Study questions on a designed minibinder for a Terriglobus saanensis protein kinase

The target is a protein kinase from Terriglobus saanensis, and the sequence shown may be a single domain of it: MLLSGDSIAVLPFLDLTDKMSEEPFADGMTEELIDKLSGVPGLKVPGATSSFYFKGKRIAIADIAKTLGVSYVPDGSVRKSGLMLRVVARLIRADNGYVVWSETYDRPFQDKIWVQDDIASEVTKALRRGVVGSRSEQGK
The binder is an 85-residue minibinder, and its starting sequence is: MARRFRRILRKILRQFRRQLRRLLLRFRALQRARGGGPDYDNAREQLIKEFRYYLDYFKESFEQFKRKLKKYKKKKKKKKRRRRR

Here is the predicted structure of the unmutated complex.
């Protein structure tokens, strides 16, 4: 793998709902994604305490990545549309600041902890293909 | 399946404990800041509102967990009855 041993710091997901009423859900998304990514062999993931240190602070992503010693910074946001939660997850390369992956997940407003678990699993699968999916092993 | 329910319960509790501790530390930081007047009062009110939102969120999460567990046990019991000979 060209990028094996990659390091990822999950930034706190932003609550972008009208009344900012889903901040606990957004925080839960952050925690679940850290938990899932920490289970990926060969991936270095700073813990939730380090990630939540940056919640609410206006610090450039490049500086956050430098402070935490990571090459990638997933982040995201949570919005409401009627009875649906809309979660956007992004992957940002620290060295150039470009968004190299983004996906939107729409789920029913019910059973939020299960929704967090489901979305975090989907994001983790997608990131494994994008981050560690460099093809030094094409001949497999 | 019972392993998934135990895992989800642990996640609810872990999220609750972590976020409550974070809010408590913010409250302590606010109390140590020697600010007064409207800015301090507004910050204190917002922190109390956040505590309420987190408590309501976790109360609802726990109730949803209990409802799904009850449905799972009922469905499992009914399926067992249908397969008896």

The binder lies against a strongly acidic part of the target. Target helices supply Glu23, Asp27, Glu31, Glu32, Asp35, Asp117 and Asp118, with Asp111 in a loop nearby. Among these charges sit greasier target residues: Pro24, Phe25, Phe52, Ile113 and Trp114. Two binder helices cover the site. The first, from about Arg4 to Arg22, is rich in arginine and forms salt bridges with the acids. The second, from about Glu50 to Lys68, places Tyr54, Tyr57 and Phe65 near Pro24, Phe25 and Trp114.

Every effect reported here comes from how a structure prediction model scores the interface; neither the structures nor the outcomes are measured. Each step changes the best design so far, called the reference. All replacements are in the binder. Try to guess each answer before reading it.

Step 1 combines Arg14Tyr, Gln15Leu and Tyr57Lys. In the reference, Arg14 forms salt bridges with target Glu32 and Asp35. Gln15 lies against Glu31 and hydrogen-bonds to Glu32 and Gln116. Tyr57 covers Pro24, Phe25, Lys112 and Ile113 and hydrogen-bonds to Gln116. What happens to binding?

Prediction: predicted affinity decreases sharply, and the reference stays as it is. The model no longer places the binder reliably, so there are no new contacts to read. One likely factor is that Tyr57Lys puts a positive charge where an aromatic ring met greasy residues and target Lys112, but the three replacements cannot be separated.

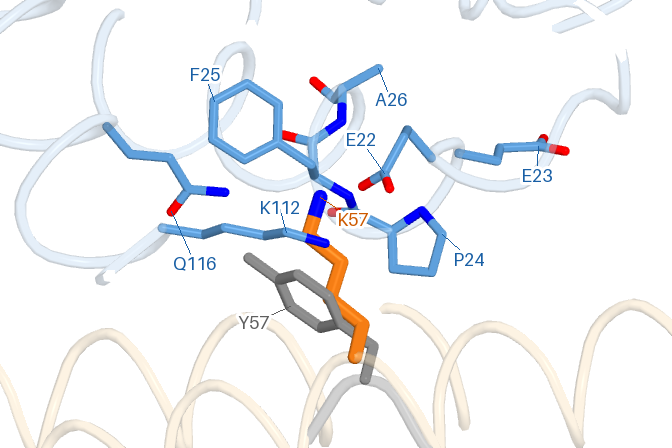
Close-up of Tyr57Lys laid onto the earlier design's pose, with the old side chain gray, the new one orange and target residues, including Pro24, Phe25, Lys112 and Gln116, blue. Each close-up shows one of several predicted models, with close polar atoms joined by dashes; the text counts only contacts that most of the models share.

Step 2 combines Phe5Gly, Lys11Ala and Ile12Gly. Phe5 rests on target Trp114, and Ile12 on Ile113. Lys11 forms salt bridges with Glu32 and Asp117, though it also sits near the like-charged Lys36. Can the first helix spare these side chains?

Prediction: computed binding goes down by a large margin, so the reference is unchanged. Again the binder has no dependable placement. The probable reason is that three side chains shrink at once, two of them to glycine, which also tends to loosen a helix. Which loss matters most is unknown.

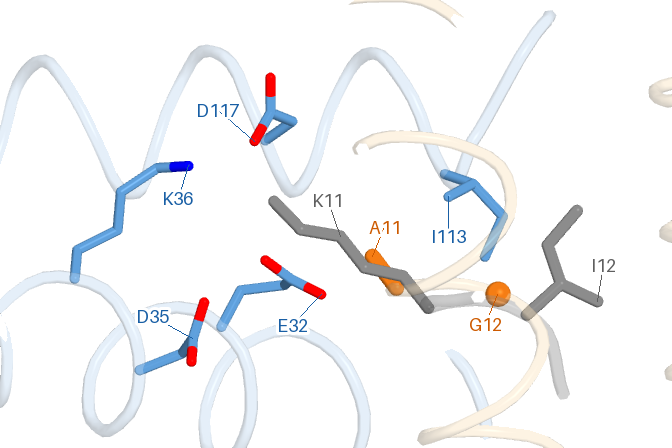
Close-up of Lys11Ala and Ile12Gly laid onto the earlier design's pose, with target residues Glu32, Asp35, Lys36, Ile113 and Asp117.

Step 3 is a single replacement, Tyr57Phe. It removes only the hydroxyl group from the residue that covers Pro24, Phe25, Lys112 and Ile113 and hydrogen-bonds to target Gln116. Does losing that group matter?

Prediction: predicted affinity increases, and the design with Phe57 becomes the reference. Phe57 still covers the same four target residues, without the hydrogen bond to Gln116. Elsewhere, binder Gln19 trades a hydrogen bond to Glu31 for one to the backbone of Pro24, and Arg18 loses its salt bridge with Glu31. A plausible reading is that a purely nonpolar ring suits this mostly greasy spot.

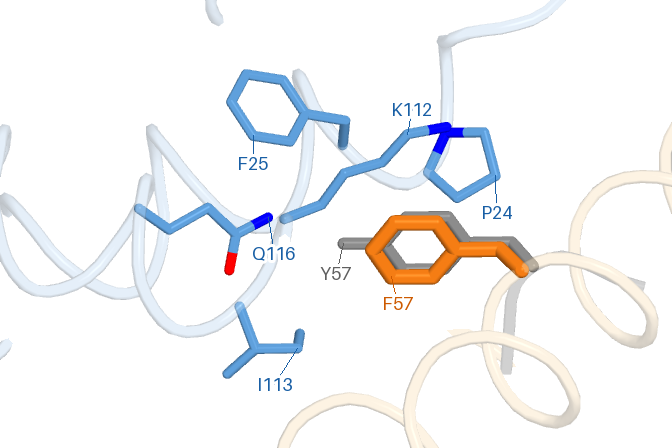
Close-up of Tyr57Phe, with target residues Pro24, Phe25, Lys112, Ile113 and Gln116.

Step 4 combines Arg14His, Gln15Gly and Lys68Ala. Arg14 now pairs with target Asp35. Gln15 touches Gly28 and hydrogen-bonds to Glu32 and Gln116, while Lys68 lies along Asp111 and Trp114. How does the trio fare?

Prediction: predicted binding is much weaker, and the reference is kept. The new side chains cannot be placed with any certainty. The trio gives up positive charge and side-chain length beside an acidic surface, which probably hurts, though no single replacement can be blamed.

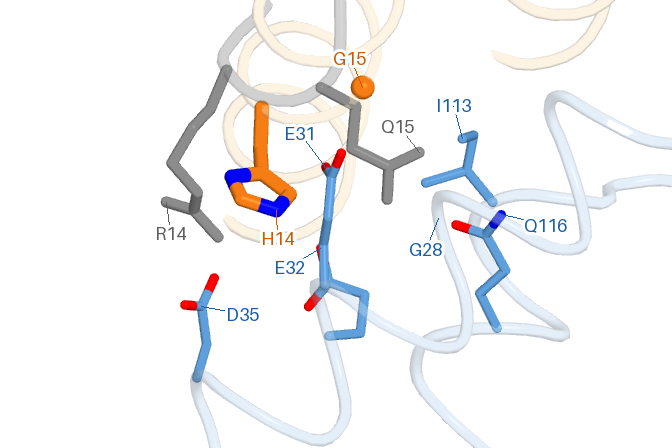
Close-up of Arg14His and Gln15Gly laid onto the earlier design's pose, with target residues including Gly28, Glu32, Asp35 and Gln116.

Step 5 combines Lys11Ile, Ser61Gln and Lys68Arg. Lys11 holds salt bridges with target Glu32 and Asp117 but lies close to Lys36. Ser61 touches Ile113, and Lys68 lies along Asp111 and Trp114. Is it wise to trade away a charged residue here?

Prediction: taken together, the replacements are predicted to be helpful, and all three are carried into the reference. Ile11 gives up both salt bridges but touches Ile113 as well as Glu32 and Asp117. Gln61 stays on Ile113, and Arg68 adds a salt bridge with Asp111 to its earlier contacts. The gain may reflect the greasy match at Ile113 and the new charge pair at Asp111, in proportions this step cannot show.

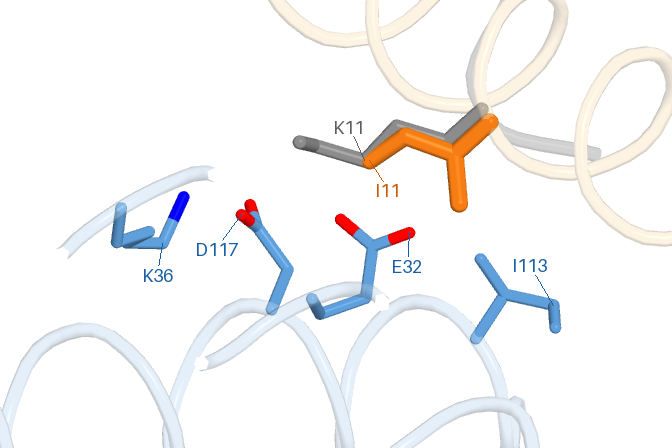
Close-up of Lys11Ile, with target residues Glu32, Lys36, Ile113 and Asp117.

Step 6 combines Tyr53Arg, Lys79Gly and Arg83Leu. Tyr53 lies on target Ser21. Lys79 and Arg83, near the end of the chain, have no lasting contact with the target. Can such peripheral positions shift the result?

Prediction: computed binding goes up, and the reference now includes all three. Arg53 only grazes Met20 and Pro24, and positions 79 and 83 still touch nothing. Nearby, Tyr54 gains contact with Asp27 and a hydrogen bond to Lys55, while Glu50 sits near the like-charged Glu23. These contacts do not clearly explain the improvement.

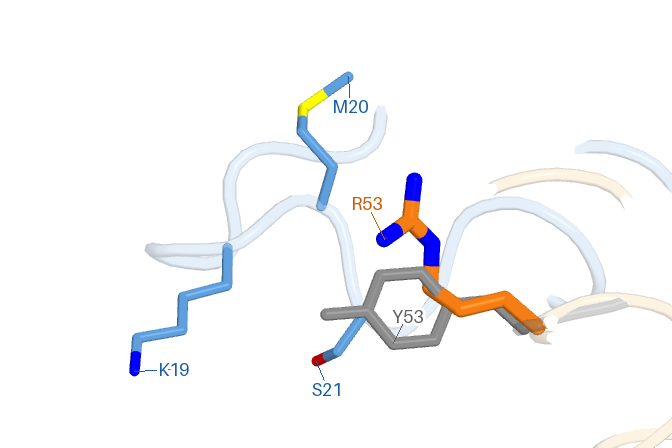
Close-up of Tyr53Arg, with target residues Lys19, Met20 and Ser21.

Step 7 combines Ile12Pro, Arg14Lys and Phe65Leu. Ile12 touches target Ile113, Arg14 pairs with Glu32 and Asp35, and Phe65 lies on Trp114. What does the model make of this set?

Prediction: predicted affinity falls steeply, leaving the reference in place. No reliable arrangement emerges for the altered side chains. Proline in the middle of a helix usually disrupts it, so Ile12Pro is a natural suspect, but the step does not test it alone.

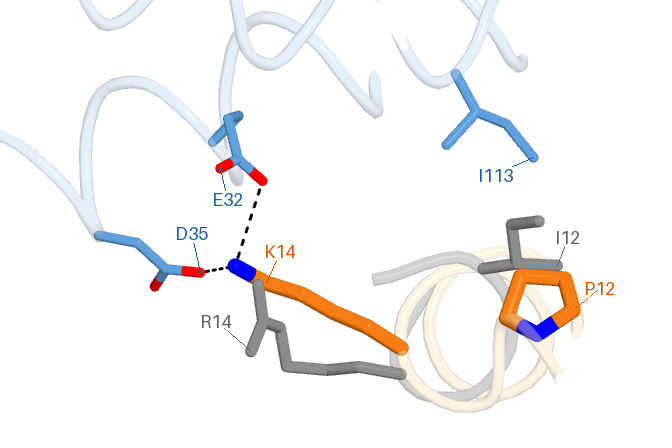
Close-up of Ile12Pro and Arg14Lys, with target residues Glu32, Asp35 and Ile113.

Step 8 is a single replacement, Tyr54Trp. Tyr54 touches target Glu23, Pro24 and Asp27, and hydrogen-bonds to Asp27 and Lys55. Is a larger aromatic residue an upgrade?

Prediction: predicted binding is weaker, so Tyr54 stays. Trp54 still lies on Pro24 and Asp27 but loses both hydrogen bonds and the contact with Glu23. Binder Gln15 and Gln19 also lose contacts, although Gln61 gains one with Lys112. The lost hydrogen bonds are the likeliest cause, since tryptophan lacks tyrosine's hydroxyl group.

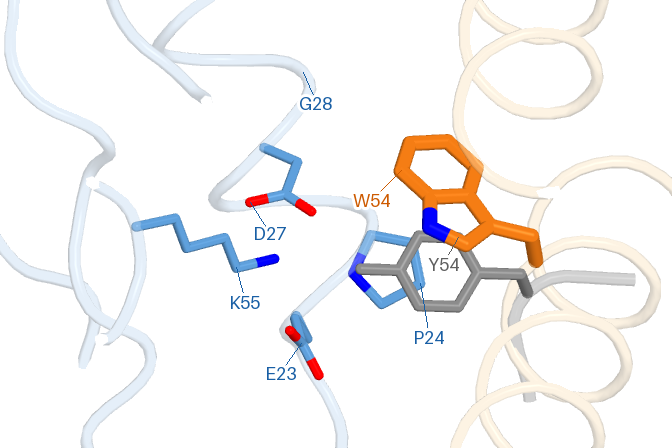
Close-up of Tyr54Trp, with target residues Glu23, Pro24, Asp27, Gly28 and Lys55.

Step 9 combines Glu50Val, Arg53Gln and Phe65Trp. Glu50 sits near target Glu23, a like charge. Arg53 grazes Met20 and Pro24, and Phe65 lies on Trp114. Does removing the like charge pay off?

Prediction: the set is predicted to be harmless but no better, and the reference does not change. Val50 touches nothing. Gln53 rests on Pro24 and hydrogen-bonds to the backbone of Met20, whereas Trp65 has only a marginal contact with Trp114. The gain at 53 and the loss at 65 may offset each other.

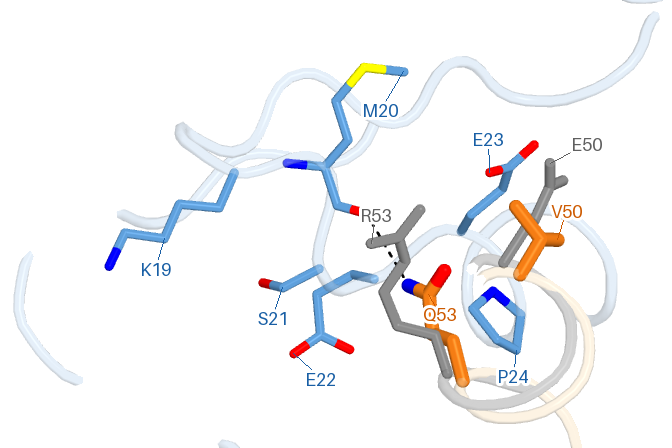
Close-up of Glu50Val and Arg53Gln, with target residues including Met20, Glu23 and Pro24.

Step 10 is a single replacement, Tyr72Phe, at a position with no lasting target contact. Should binding notice?

Prediction: predicted affinity is essentially unchanged, and the reference keeps Tyr72. Phe72 also touches nothing on the target, which fits the flat result. The one new contact is elsewhere, a hydrogen bond from binder Gln19 to Glu31.

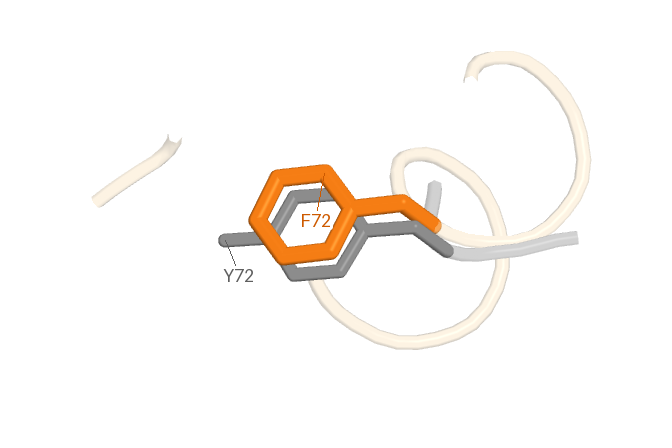
Close-up of Tyr72Phe, where no target residue is close enough to be drawn.

Step 11 combines Phe5Leu, Ile8Tyr and Phe57Trp. Phe5 lies on target Trp114, Ile8 touches Ile113, Trp114 and Asp117, and Phe57 covers Pro24, Phe25 and Ile113. How do three exchanges among nonpolar and aromatic residues turn out?

Prediction: computed binding stays level, and the reference stands. Leu5 loses its contact, and Tyr8 keeps Ile113 and Trp114 but not Asp117. Trp57 holds its greasy partners, adds Lys112 and hydrogen-bonds to Glu22. Arg4 loses its salt bridges with Asp117 and Asp118. Gains around Trp57 perhaps balance losses on the first helix.

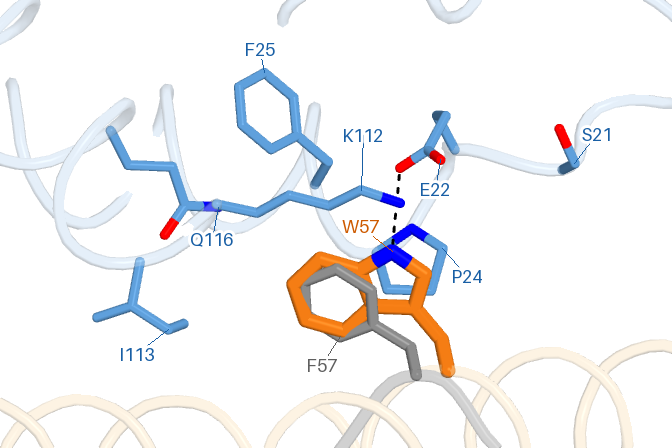
Close-up of Phe57Trp, with target residues including Glu22, Pro24, Phe25, Lys112 and Ile113.

Step 12 combines Arg14Gln, Gln19Asp and Tyr54Phe. Arg14 pairs with target Glu32 and Asp35. Gln19 touches Asp27 and hydrogen-bonds to the backbone of Pro24. Tyr54 touches Glu23, Pro24 and Asp27, with hydrogen bonds to Asp27 and Lys55. What is the combined effect?

Prediction: the combination is predicted to be severely harmful, and none of it is kept. Gln14 and Asp19 make only slight contact, with Glu32 and Pro24 respectively, and Phe54 touches nothing. Binder Arg10 does pick up a salt bridge with Asp35. Removing a positive charge and adding a negative one beside acidic residues is a likely part of the problem, alongside the lost Tyr54 contacts.

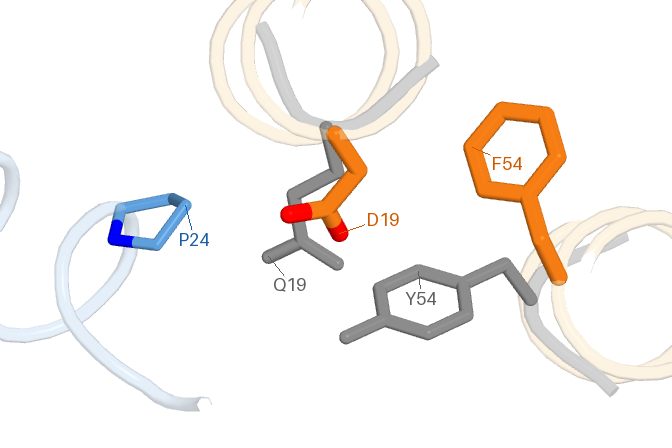
Close-up of Tyr54Phe and Gln19Asp, with the old binder laid onto the new pose and target residue Pro24 drawn.

Step 13 combines Arg4Asn, Arg22Tyr and Arg68Trp. Arg4 lies on target Trp114 and pairs with Asp117 and Asp118. Arg22 pairs with Glu31 and touches Phe52. Arg68 pairs with Asp111 and lies along Trp114. Can three arginines be exchanged?

Prediction: predicted affinity drops by a wide margin, so all three arginines remain. Asn4 hardly reaches Trp114, Tyr22 has no lasting contact, and Trp68 keeps Trp114 but not Asp111. New contacts from Gln15, Arg18 and Gln19 to Glu31 do not make up for this. The loss of three positive charges facing acids is the probable reason, with the shares unresolved.

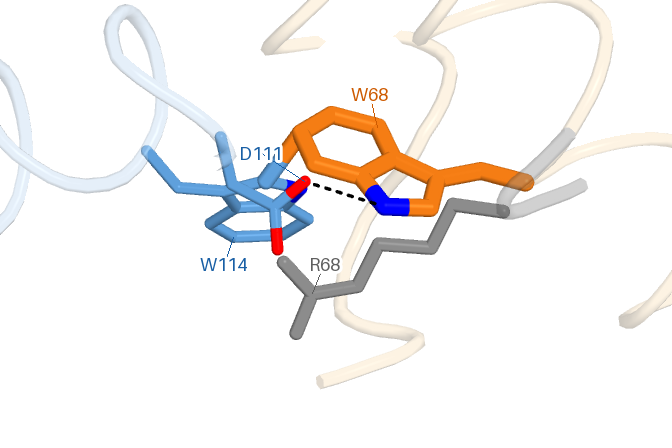
Close-up of Arg68Trp, with target residues Asp111 and Trp114.

Step 14 is a single replacement, Arg14Lys, at the position that pairs with target Glu32 and Asp35. Is arginine itself required?

Prediction: predicted binding is about as strong as before, and the reference retains Arg14. Lys14 forms the same two salt bridges, while binder Gln19 loses its contact with Asp27. The retained positive charge probably explains the steady result.

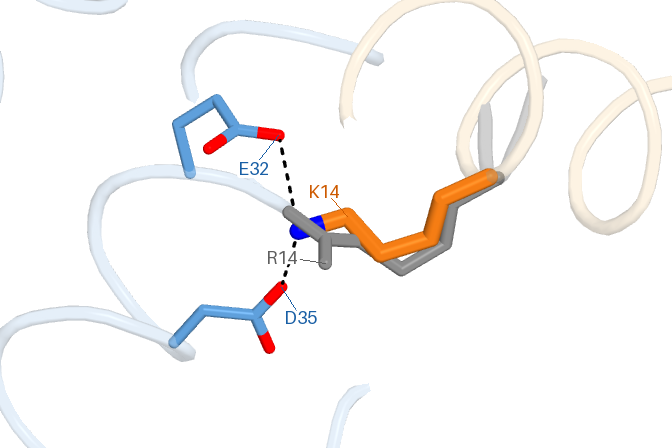
Close-up of Arg14Lys, with target residues Glu32 and Asp35.

Step 15 combines Arg7Lys, Gln15Asn and Gln19Lys. Arg7 pairs with target Asp117. Gln15 touches Gly28 and hydrogen-bonds to Glu32 and Gln116. Gln19 touches Asp27 and hydrogen-bonds to the backbone of Pro24. Are these modest exchanges tolerated?

Prediction: computed binding goes down strongly, and the reference is untouched. Lys7 keeps its salt bridge with Asp117 but sits near the like-charged Lys36, and Lys19 gains a salt bridge with Asp27. Asn15, one carbon shorter than glutamine, only skims Glu31 and Gln116. Its lost hydrogen bonds may contribute, but the contacts do not fully account for so large a drop.

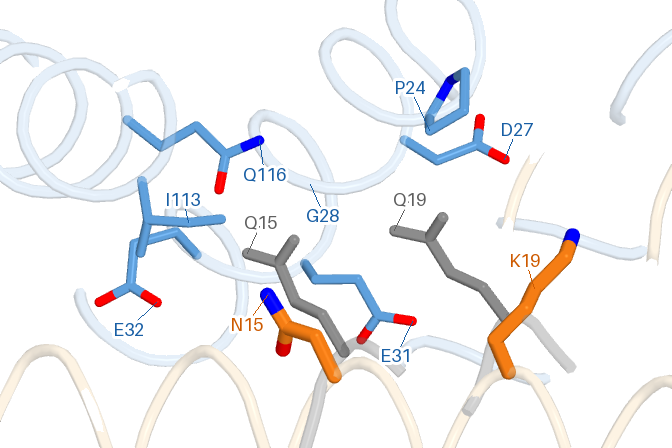
Close-up of Gln15Asn and Gln19Lys, with target residues including Pro24, Asp27, Glu32 and Gln116.

Step 16 combines Gln19Ser, Gly35Pro and Gln61Glu. Gln19 touches target Asp27 and hydrogen-bonds to the backbone of Pro24. Gly35, in the binder's loop, touches nothing, and Gln61 lies on Ile113. Where does this leave affinity?

Prediction: the set is predicted to be neutral, and the reference is not replaced. Ser19 loses its contacts and Pro35 makes none. Glu61 touches Lys112 and Ile113 and hydrogen-bonds to the backbone of both. Binder Arg18 gains a salt bridge with Glu31, while Arg68 loses some contact with Asp111. The new contacts at 61 may offset the losses at 19.

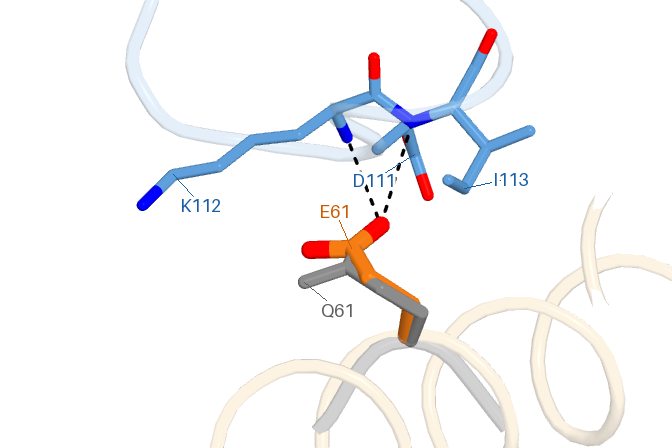
Close-up of Gln61Glu, with target residues Asp111, Lys112 and Ile113.

The best design overall is therefore the reference set at step 6. It carries Lys11Ile, Tyr53Arg, Tyr57Phe, Ser61Gln, Lys68Arg, Lys79Gly and Arg83Leu, and its predicted binding is far stronger than that of the starting design.

The best design's sequence is: MARRFRRILRIILRQFRRQLRRLLLRFRALQRARGGGPDYDNAREQLIKEFRRYLDFFKEQFEQFKRRLKKYKKKKKKGKRRLRR

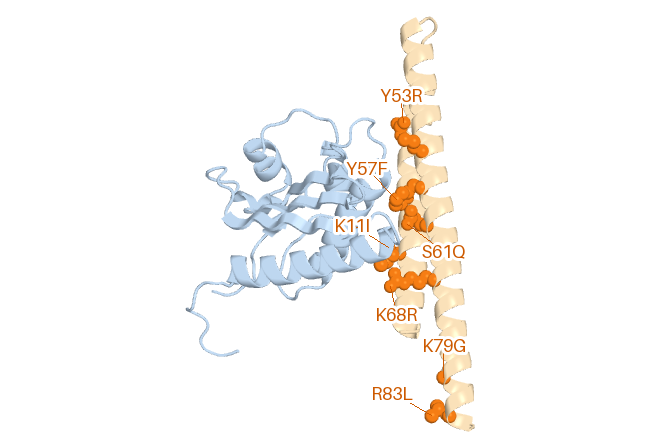
The whole final complex, with the target pale blue, the binder pale orange and the side chains that differ from the start shown as orange spheres.

What does this target want from a binder? Above all, the predictions favor positive charge facing its acids. At position 14, lysine serves as well as arginine, and both pair with target Glu32 and Asp35. Arginines at 4, 22 and 68 face Asp117 and Asp118, Glu31, and Asp111 respectively. Replacing all three together is costly, though their separate worth is untested.

The greasy patch favors a flat, nonpolar residue at 57. Phenylalanine there improves on tyrosine in a direct test, and tryptophan is tolerated in a mixed set. Isoleucine at 11 belongs to a helpful set, so a salt bridge is not essential at every position. Ile12 meets target Ile113, and the sets that put glycine or proline there fare badly, though neither is tested alone. Positions 5 and 65 look more flexible, since leucine at 5 and tryptophan at 65 each appear in a harmless set.

Tyrosine is favored at 54, where it combines ring contacts with hydrogen bonds to Asp27 and Lys55; tryptophan alone is worse. Glutamine at 15 is the cautious choice, because every set that changes it does poorly, yet none isolates it. Position 19 is less clear: serine appears in a harmless set, aspartate and lysine in harmful ones.

The predictions advise against stripping positive charge from the acid-facing positions, breaking or loosening the first helix, and shrinking several contact residues at once. Positions that never touch the target offer little to reason from, even when a set containing them scores well.